# Fitting a two-helix binder to a response regulator

This site posed a problem of mixed chemistry: oily side chains lay among charged and polar ones, so a binder had to cover the former without stranding the latter. The target was a response regulator from unclassified Halobacteriales, possibly one domain of it, and the starting design was a 66-residue minibinder.

Target: MASTDQTRVLLADDQAEIRLMLEAKFRQEGYEITAVEDGRECLDVLTDENTELPDLVILDVMMPRVDGFRALREIRETHELSIPVVMLTSRDQEEDTVRALDAGVTEYVTKPFSPRELIARLDRHL

Starting binder: HPFSESEIEELIRVIKKVAKILLKRFKKMEKKARKGGGTDEETRREFIDSIQQFVKFMEDFFEDLQ

All structures and binding effects here were computed, and however plausible, none was measured. Each variant was built on and compared with the best design so far, the working design. Swaps always refer to the binder.

## Variant 1

As long as L22T/R25N/Q53K/D60I was included, the binder was predicted to badly underperform the starting design. Binder L22 and R25 had met target E17, Q53 had lain against target I18, M21 and F113, and D60 had paired with target R116. No reliable pose emerged, so the new contacts were unknown.

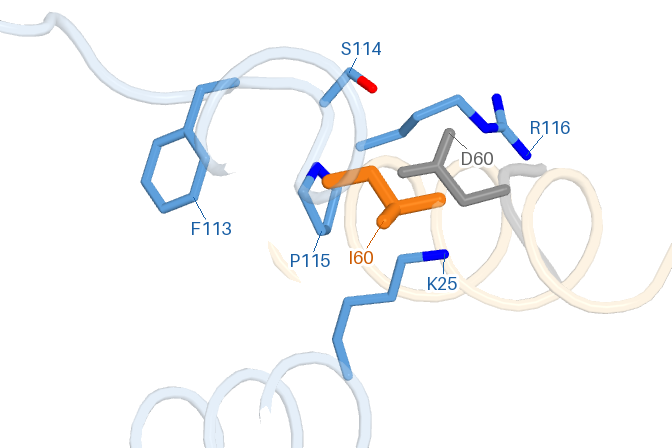
D60I laid onto the earlier pose near target S114, P115 and R116, with the old side chain gray, the new one orange and target residues blue. Dashes in these pictures mark polar contacts in a single prediction; the discussion ignores those that don't recur across predictions.

## Variant 2

My guess from the modelling was that Q53K/F54H greatly weakened binding. Again the pose was uncertain. Binder Q53 and F54, on helix 2, had both covered target M21, and a charge and a polar ring probably suited that greasy surface poorly.

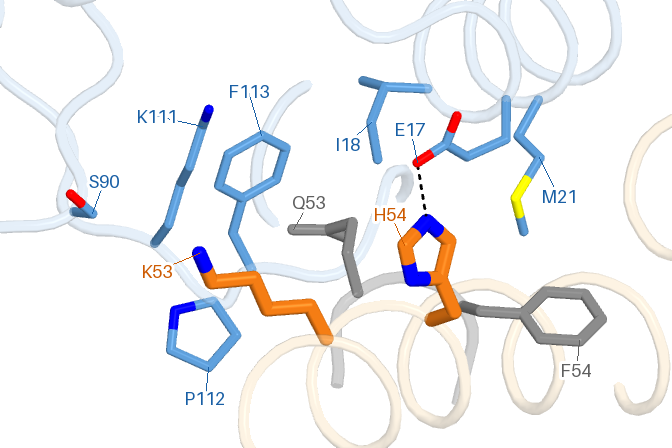
Q53K/F54H beside target I18, M21 and F113.

## Variant 3

With D49N/Q53F engineered in, the target was predicted to find the binder a tighter partner. Binder F53 gave up glutamine's hydrogen bond to the target F113 backbone but reached target L22, S114 and P115, retaining I18 and M21. Position 49 traded a hydrogen bond to target S90 for packing against K111. Better nonpolar burial seemed the likely gain, though neither swap was tested alone. This became the working design.

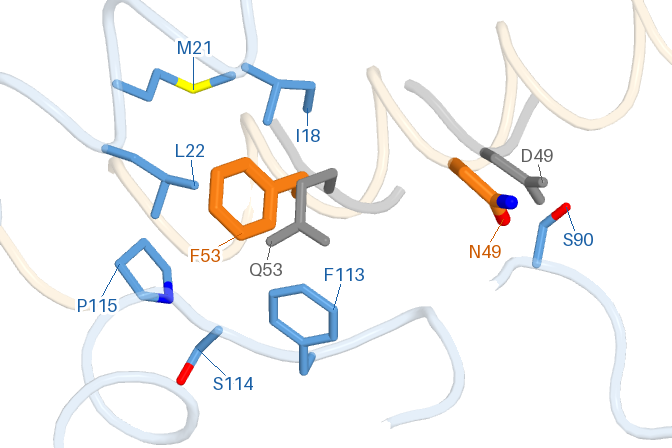
Q53F/D49N with target I18, M21, L22, S90 and F113.

## Variant 4

The V18I/E46T variant was expected to bind less avidly than the working design. On helix 1, the larger I18 stayed against target L20 and M21 but lost E17. Position 46 barely reached the target either way, and binder N49 slipped off target K111.

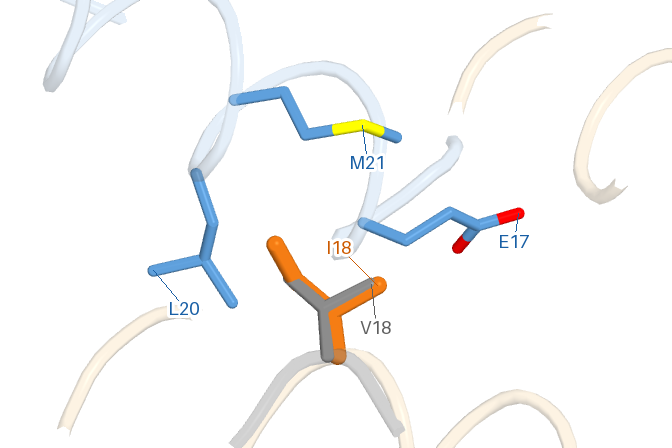
V18I against target E17, L20 and M21.

## Variant 5

When the binder carried L22V/D60S, its predicted affinity fell steeply. Binder V22 no longer held against target E17. S60, short and neutral, lost aspartate's salt bridge and backbone hydrogen bond to target R116, plausibly the larger cost.

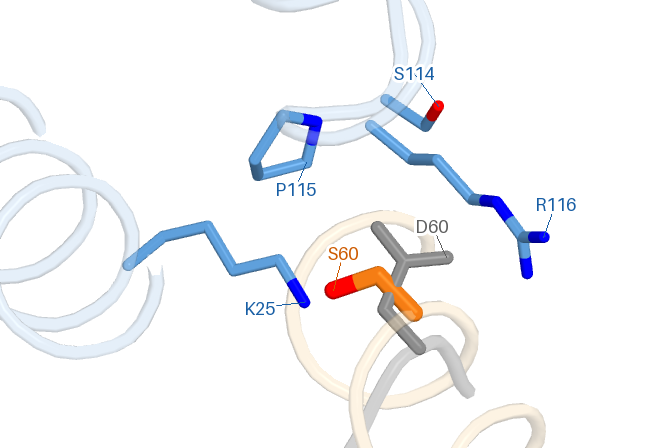
D60S near target K25, P115 and R116.

## Variant 6

With I21V/R25M, the binder was modelled to bind worse. The smaller V21 lost target A16, while M25 only grazed target E17, where arginine had formed a salt bridge. I suspected that this carboxylate needed a positive partner.

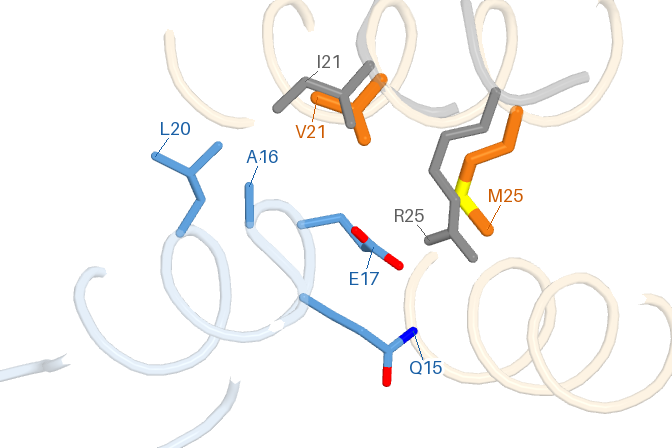
I21V/R25M beside target A16 and E17.

## Variant 7

With L22F/R25K included, the binder was predicted to track the working design closely. Binder F22 leaned on target E17 as leucine had, and K25 preserved the salt bridge, suggesting that either positive side chain could serve. The swaps were not kept.

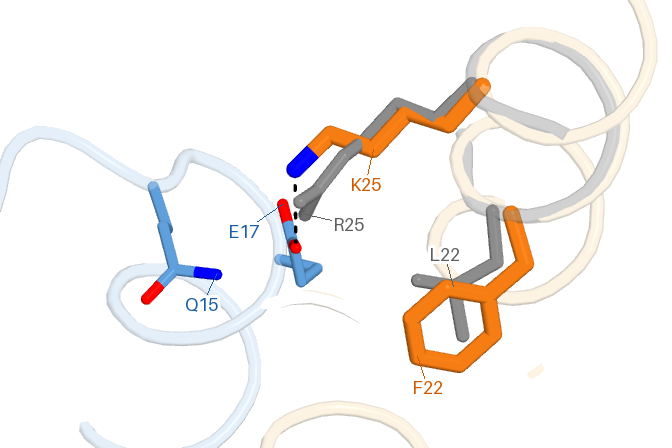
R25K/L22F near target Q15 and E17.

## Variant 8

My reading of the prediction was that L11N/V14T/R25K/D60E strengthened binding. The longer E60 gave up the salt bridge to target R116 but kept the backbone hydrogen bond, while gaining a salt bridge to target K25, a hydrogen bond to S114 and packing on P115.

On helix 1, N11 hydrogen-bonded to target Q28, T14 shifted from target A24 toward M21, and binder K25 held target E17. Binder E10 also picked up target R27, although binder D64 released target K25 and Q28. Credit could not be divided, and all four swaps entered the working design.

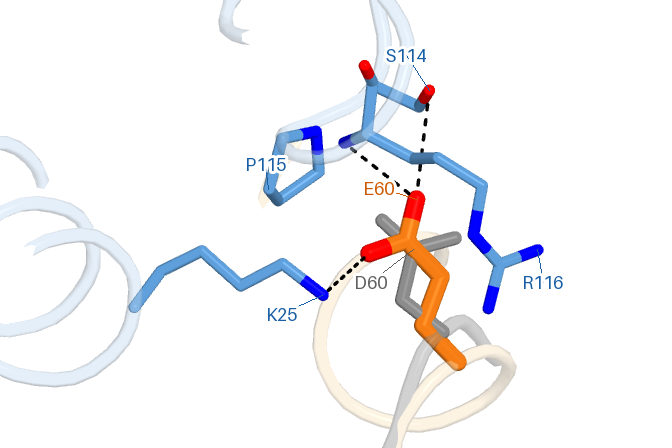
D60E among target K25, S114, P115 and R116.

## Variant 9

The target was predicted to find a binder bearing K25H/N49V/F54A/F57L a much looser partner. Binder H25 lost the salt bridge to target E17, A54 scarcely reached target M21, and L57 lost target P115, while V49 still met target K111. Removing both aromatic rings probably left the nonpolar patch poorly covered.

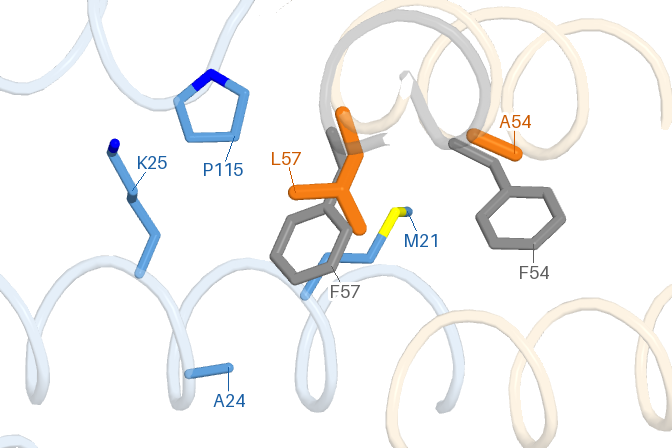
F57L/F54A near target M21 and P115.

## Variant 10

The I21F/E60D variant was computed to bind less avidly. Binder F21 exchanged target E17 for L20. D60 recovered the salt bridge to target R116 but lost K25, S114 and P115, consistent with glutamate's extra reach being useful.

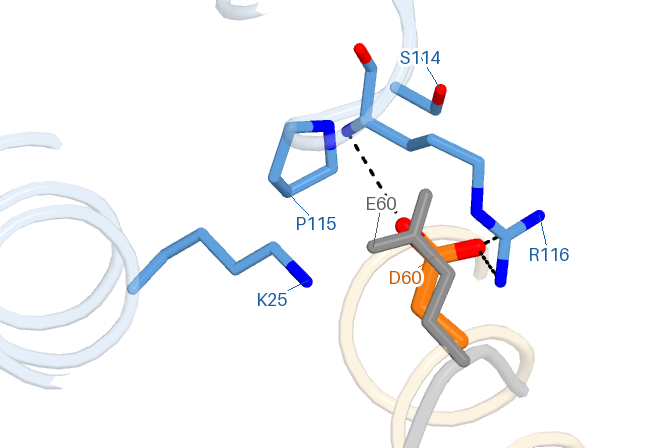
E60D with target K25, S114, P115 and R116.

## Variant 11

Once the binder carried E10D/K17E/F57S/E63V, its expected affinity dropped sharply. Binder D10 and V63 lost the salt bridges to target R27 and R116, respectively, and S57 left target M21. Position 17 still rested on target L20 despite its reversed charge, so the other losses looked more telling.

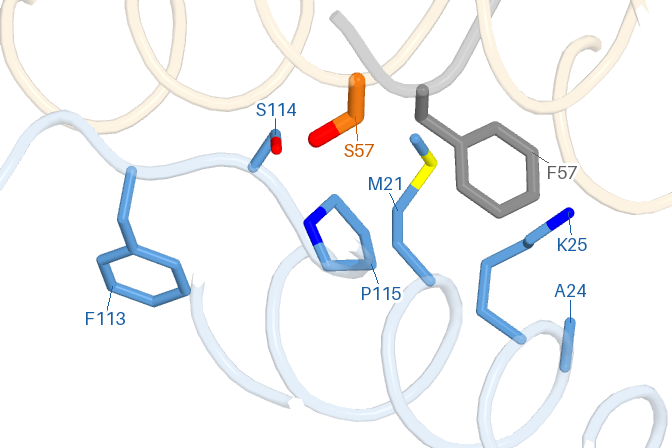
F57S beside target M21 and P115.

## Variant 12

Making L22M/S50A/F53W/E63W gave worse predicted binding. Binder W53 reached as far as target L118, but A50 lost serine's hydrogen bonds to target Q15 and E17, W63 lost target R116, and M22 only brushed target E17. Any benefit from the bigger ring apparently failed to cover those losses.

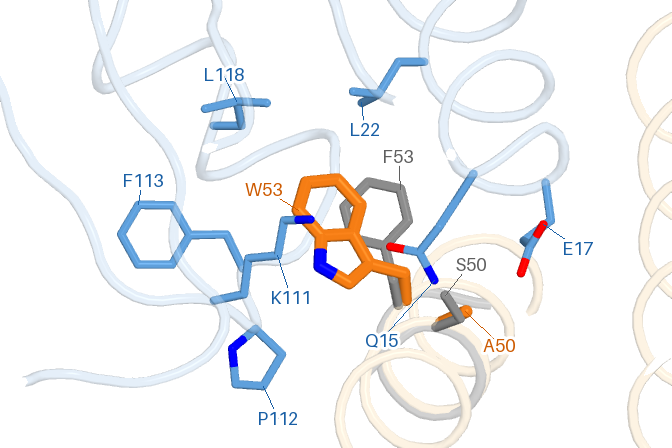
F53W/S50A near target Q15, E17, F113 and L118.

## Variant 13

With S50N/F53I in place, the binder was expected to keep pace with the working design. Binder N50 retained the hydrogen bond to target E17, and binder K25 took over the one to target Q15. I53 still covered target I18, M21 and F113, so an aromatic ring seemed dispensable. The working design stayed unchanged.

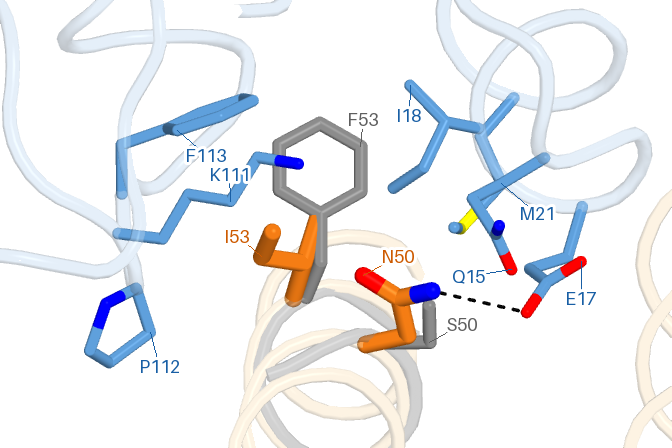
F53I/S50N with target Q15, E17, I18, M21 and F113.

## Variant 14

My guess from the model was that T14E/K25D/N49E/F53Y severely weakened binding. Binder D25 set a negative charge beside target E17, probably replacing attraction with repulsion. E14 left target L20 and M21 for A24, and Y53 lost target L22, S114 and P115. A hydrogen bond from binder E49 to target S90 did not compensate.

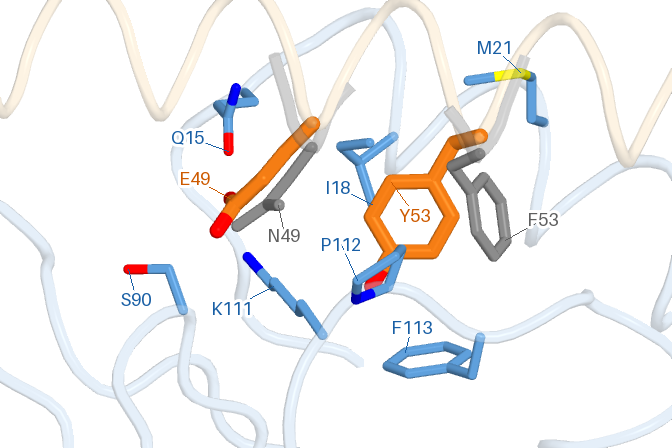
F53Y/N49E near target I18, M21, S90 and K111.

## Variant 15

Given K17L/F53I, the target was predicted to find the binder an essentially unchanged partner. Binder L17 lay on target L20 as lysine had, and I53 again covered target I18, M21 and F113, though it lost P115. Neither swap was carried forward.

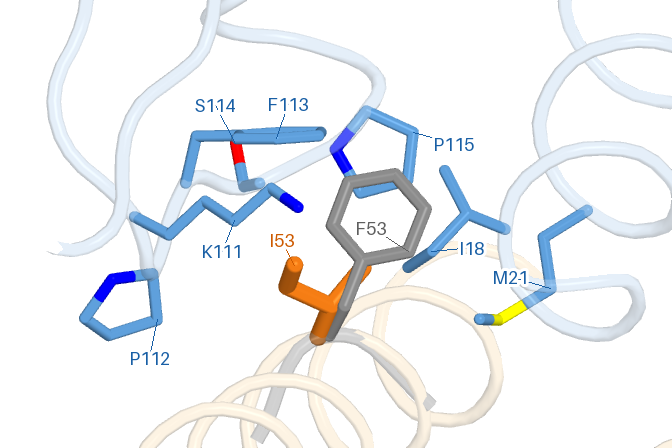
F53I against target I18, M21 and F113.

## Variant 16

The E10S/K17F/R45F/E60R variant was predicted to bind far less avidly. Binder R60 faced target R116 with a like charge and lost glutamate's polar contacts, a likely penalty. S10 let go of target A24, R27 and Q28, and F17 barely met target L20, although F45 added target R91.

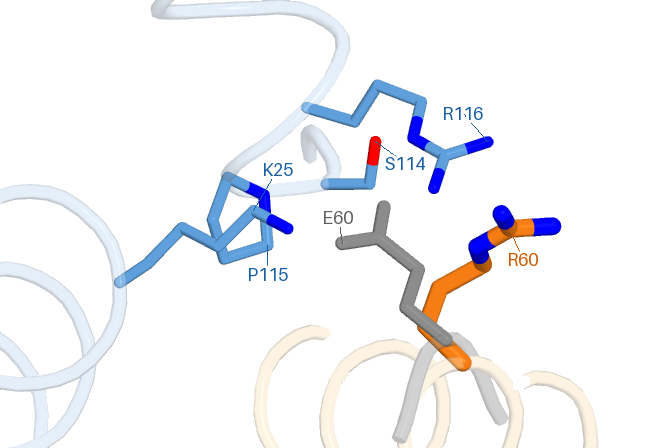
E60R beside target K25 and R116.

## Variant 17

When the binder carried L22M/E42N/Q52R/F53Y, its modelled affinity fell. Binder Y53 lost target M21, L22, S114 and P115, perhaps because its hydroxyl suited this nonpolar site poorly. M22 and N42 loosened from target E17 and M62, respectively, while R52 kept target P112.

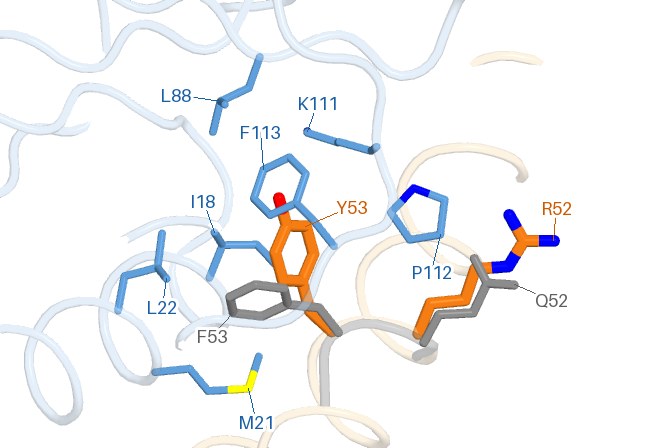
F53Y/Q52R near target I18, M21, P112 and F113.

## Variant 18

With N11H/L22M/F53W/F54W, the binder was expected to bind worse. Binder H11, M22 and W54 kept target Q28, E17 and M21, respectively. W53 hydrogen-bonded to the target F113 backbone but lost S114 and P115, and binder E7 and E10 lost contacts with target Q28. These mixed changes did not clearly explain the result.

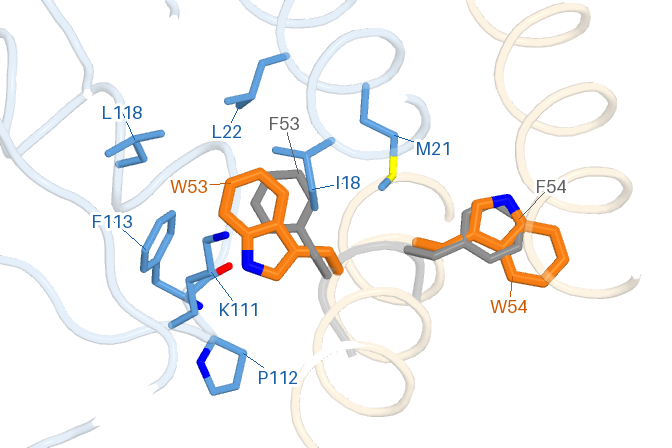
F53W/F54W beside target I18, M21 and F113.

## What the target wanted

The best design was variant 8, which carried L11N/V14T/R25K/D49N/Q53F/D60E. It had a confidently modelled interface and was predicted to bind far better than the start.

Final binder: HPFSESEIEENIRTIKKVAKILLKKFKKMEKKARKGGGTDEETRREFINSIQFFVKFMEEFFEDLQ

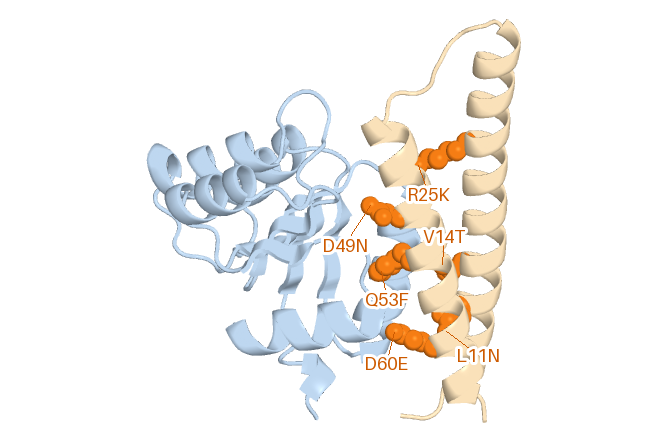
The final complex, with the target pale blue, the binder pale orange and side chains differing from the start as orange spheres.

The predictions favored a nonpolar center over target I18, M21, F113 and P115, with phenylalanine at binder positions 53, 54 and 57. Isoleucine also served at 53, whereas every variant with lysine, tyrosine or tryptophan there fared worse. Binder V18 and I21 completed the packing along helix 1.

Around that center, the models preferred lysine or arginine at binder 25 and a hydrogen-bonding side chain at 50, both facing target E17. They favored glutamate at binder 60, between target K25 and the S114 to R116 stretch, and at 10 and 63, opposite target R27 and R116. Because swaps came in groups, these preferences remained inferences. The changes to avoid were shrinking the central rings at 54 and 57, neutralizing the salt bridges, and placing like charges against target E17 or R116.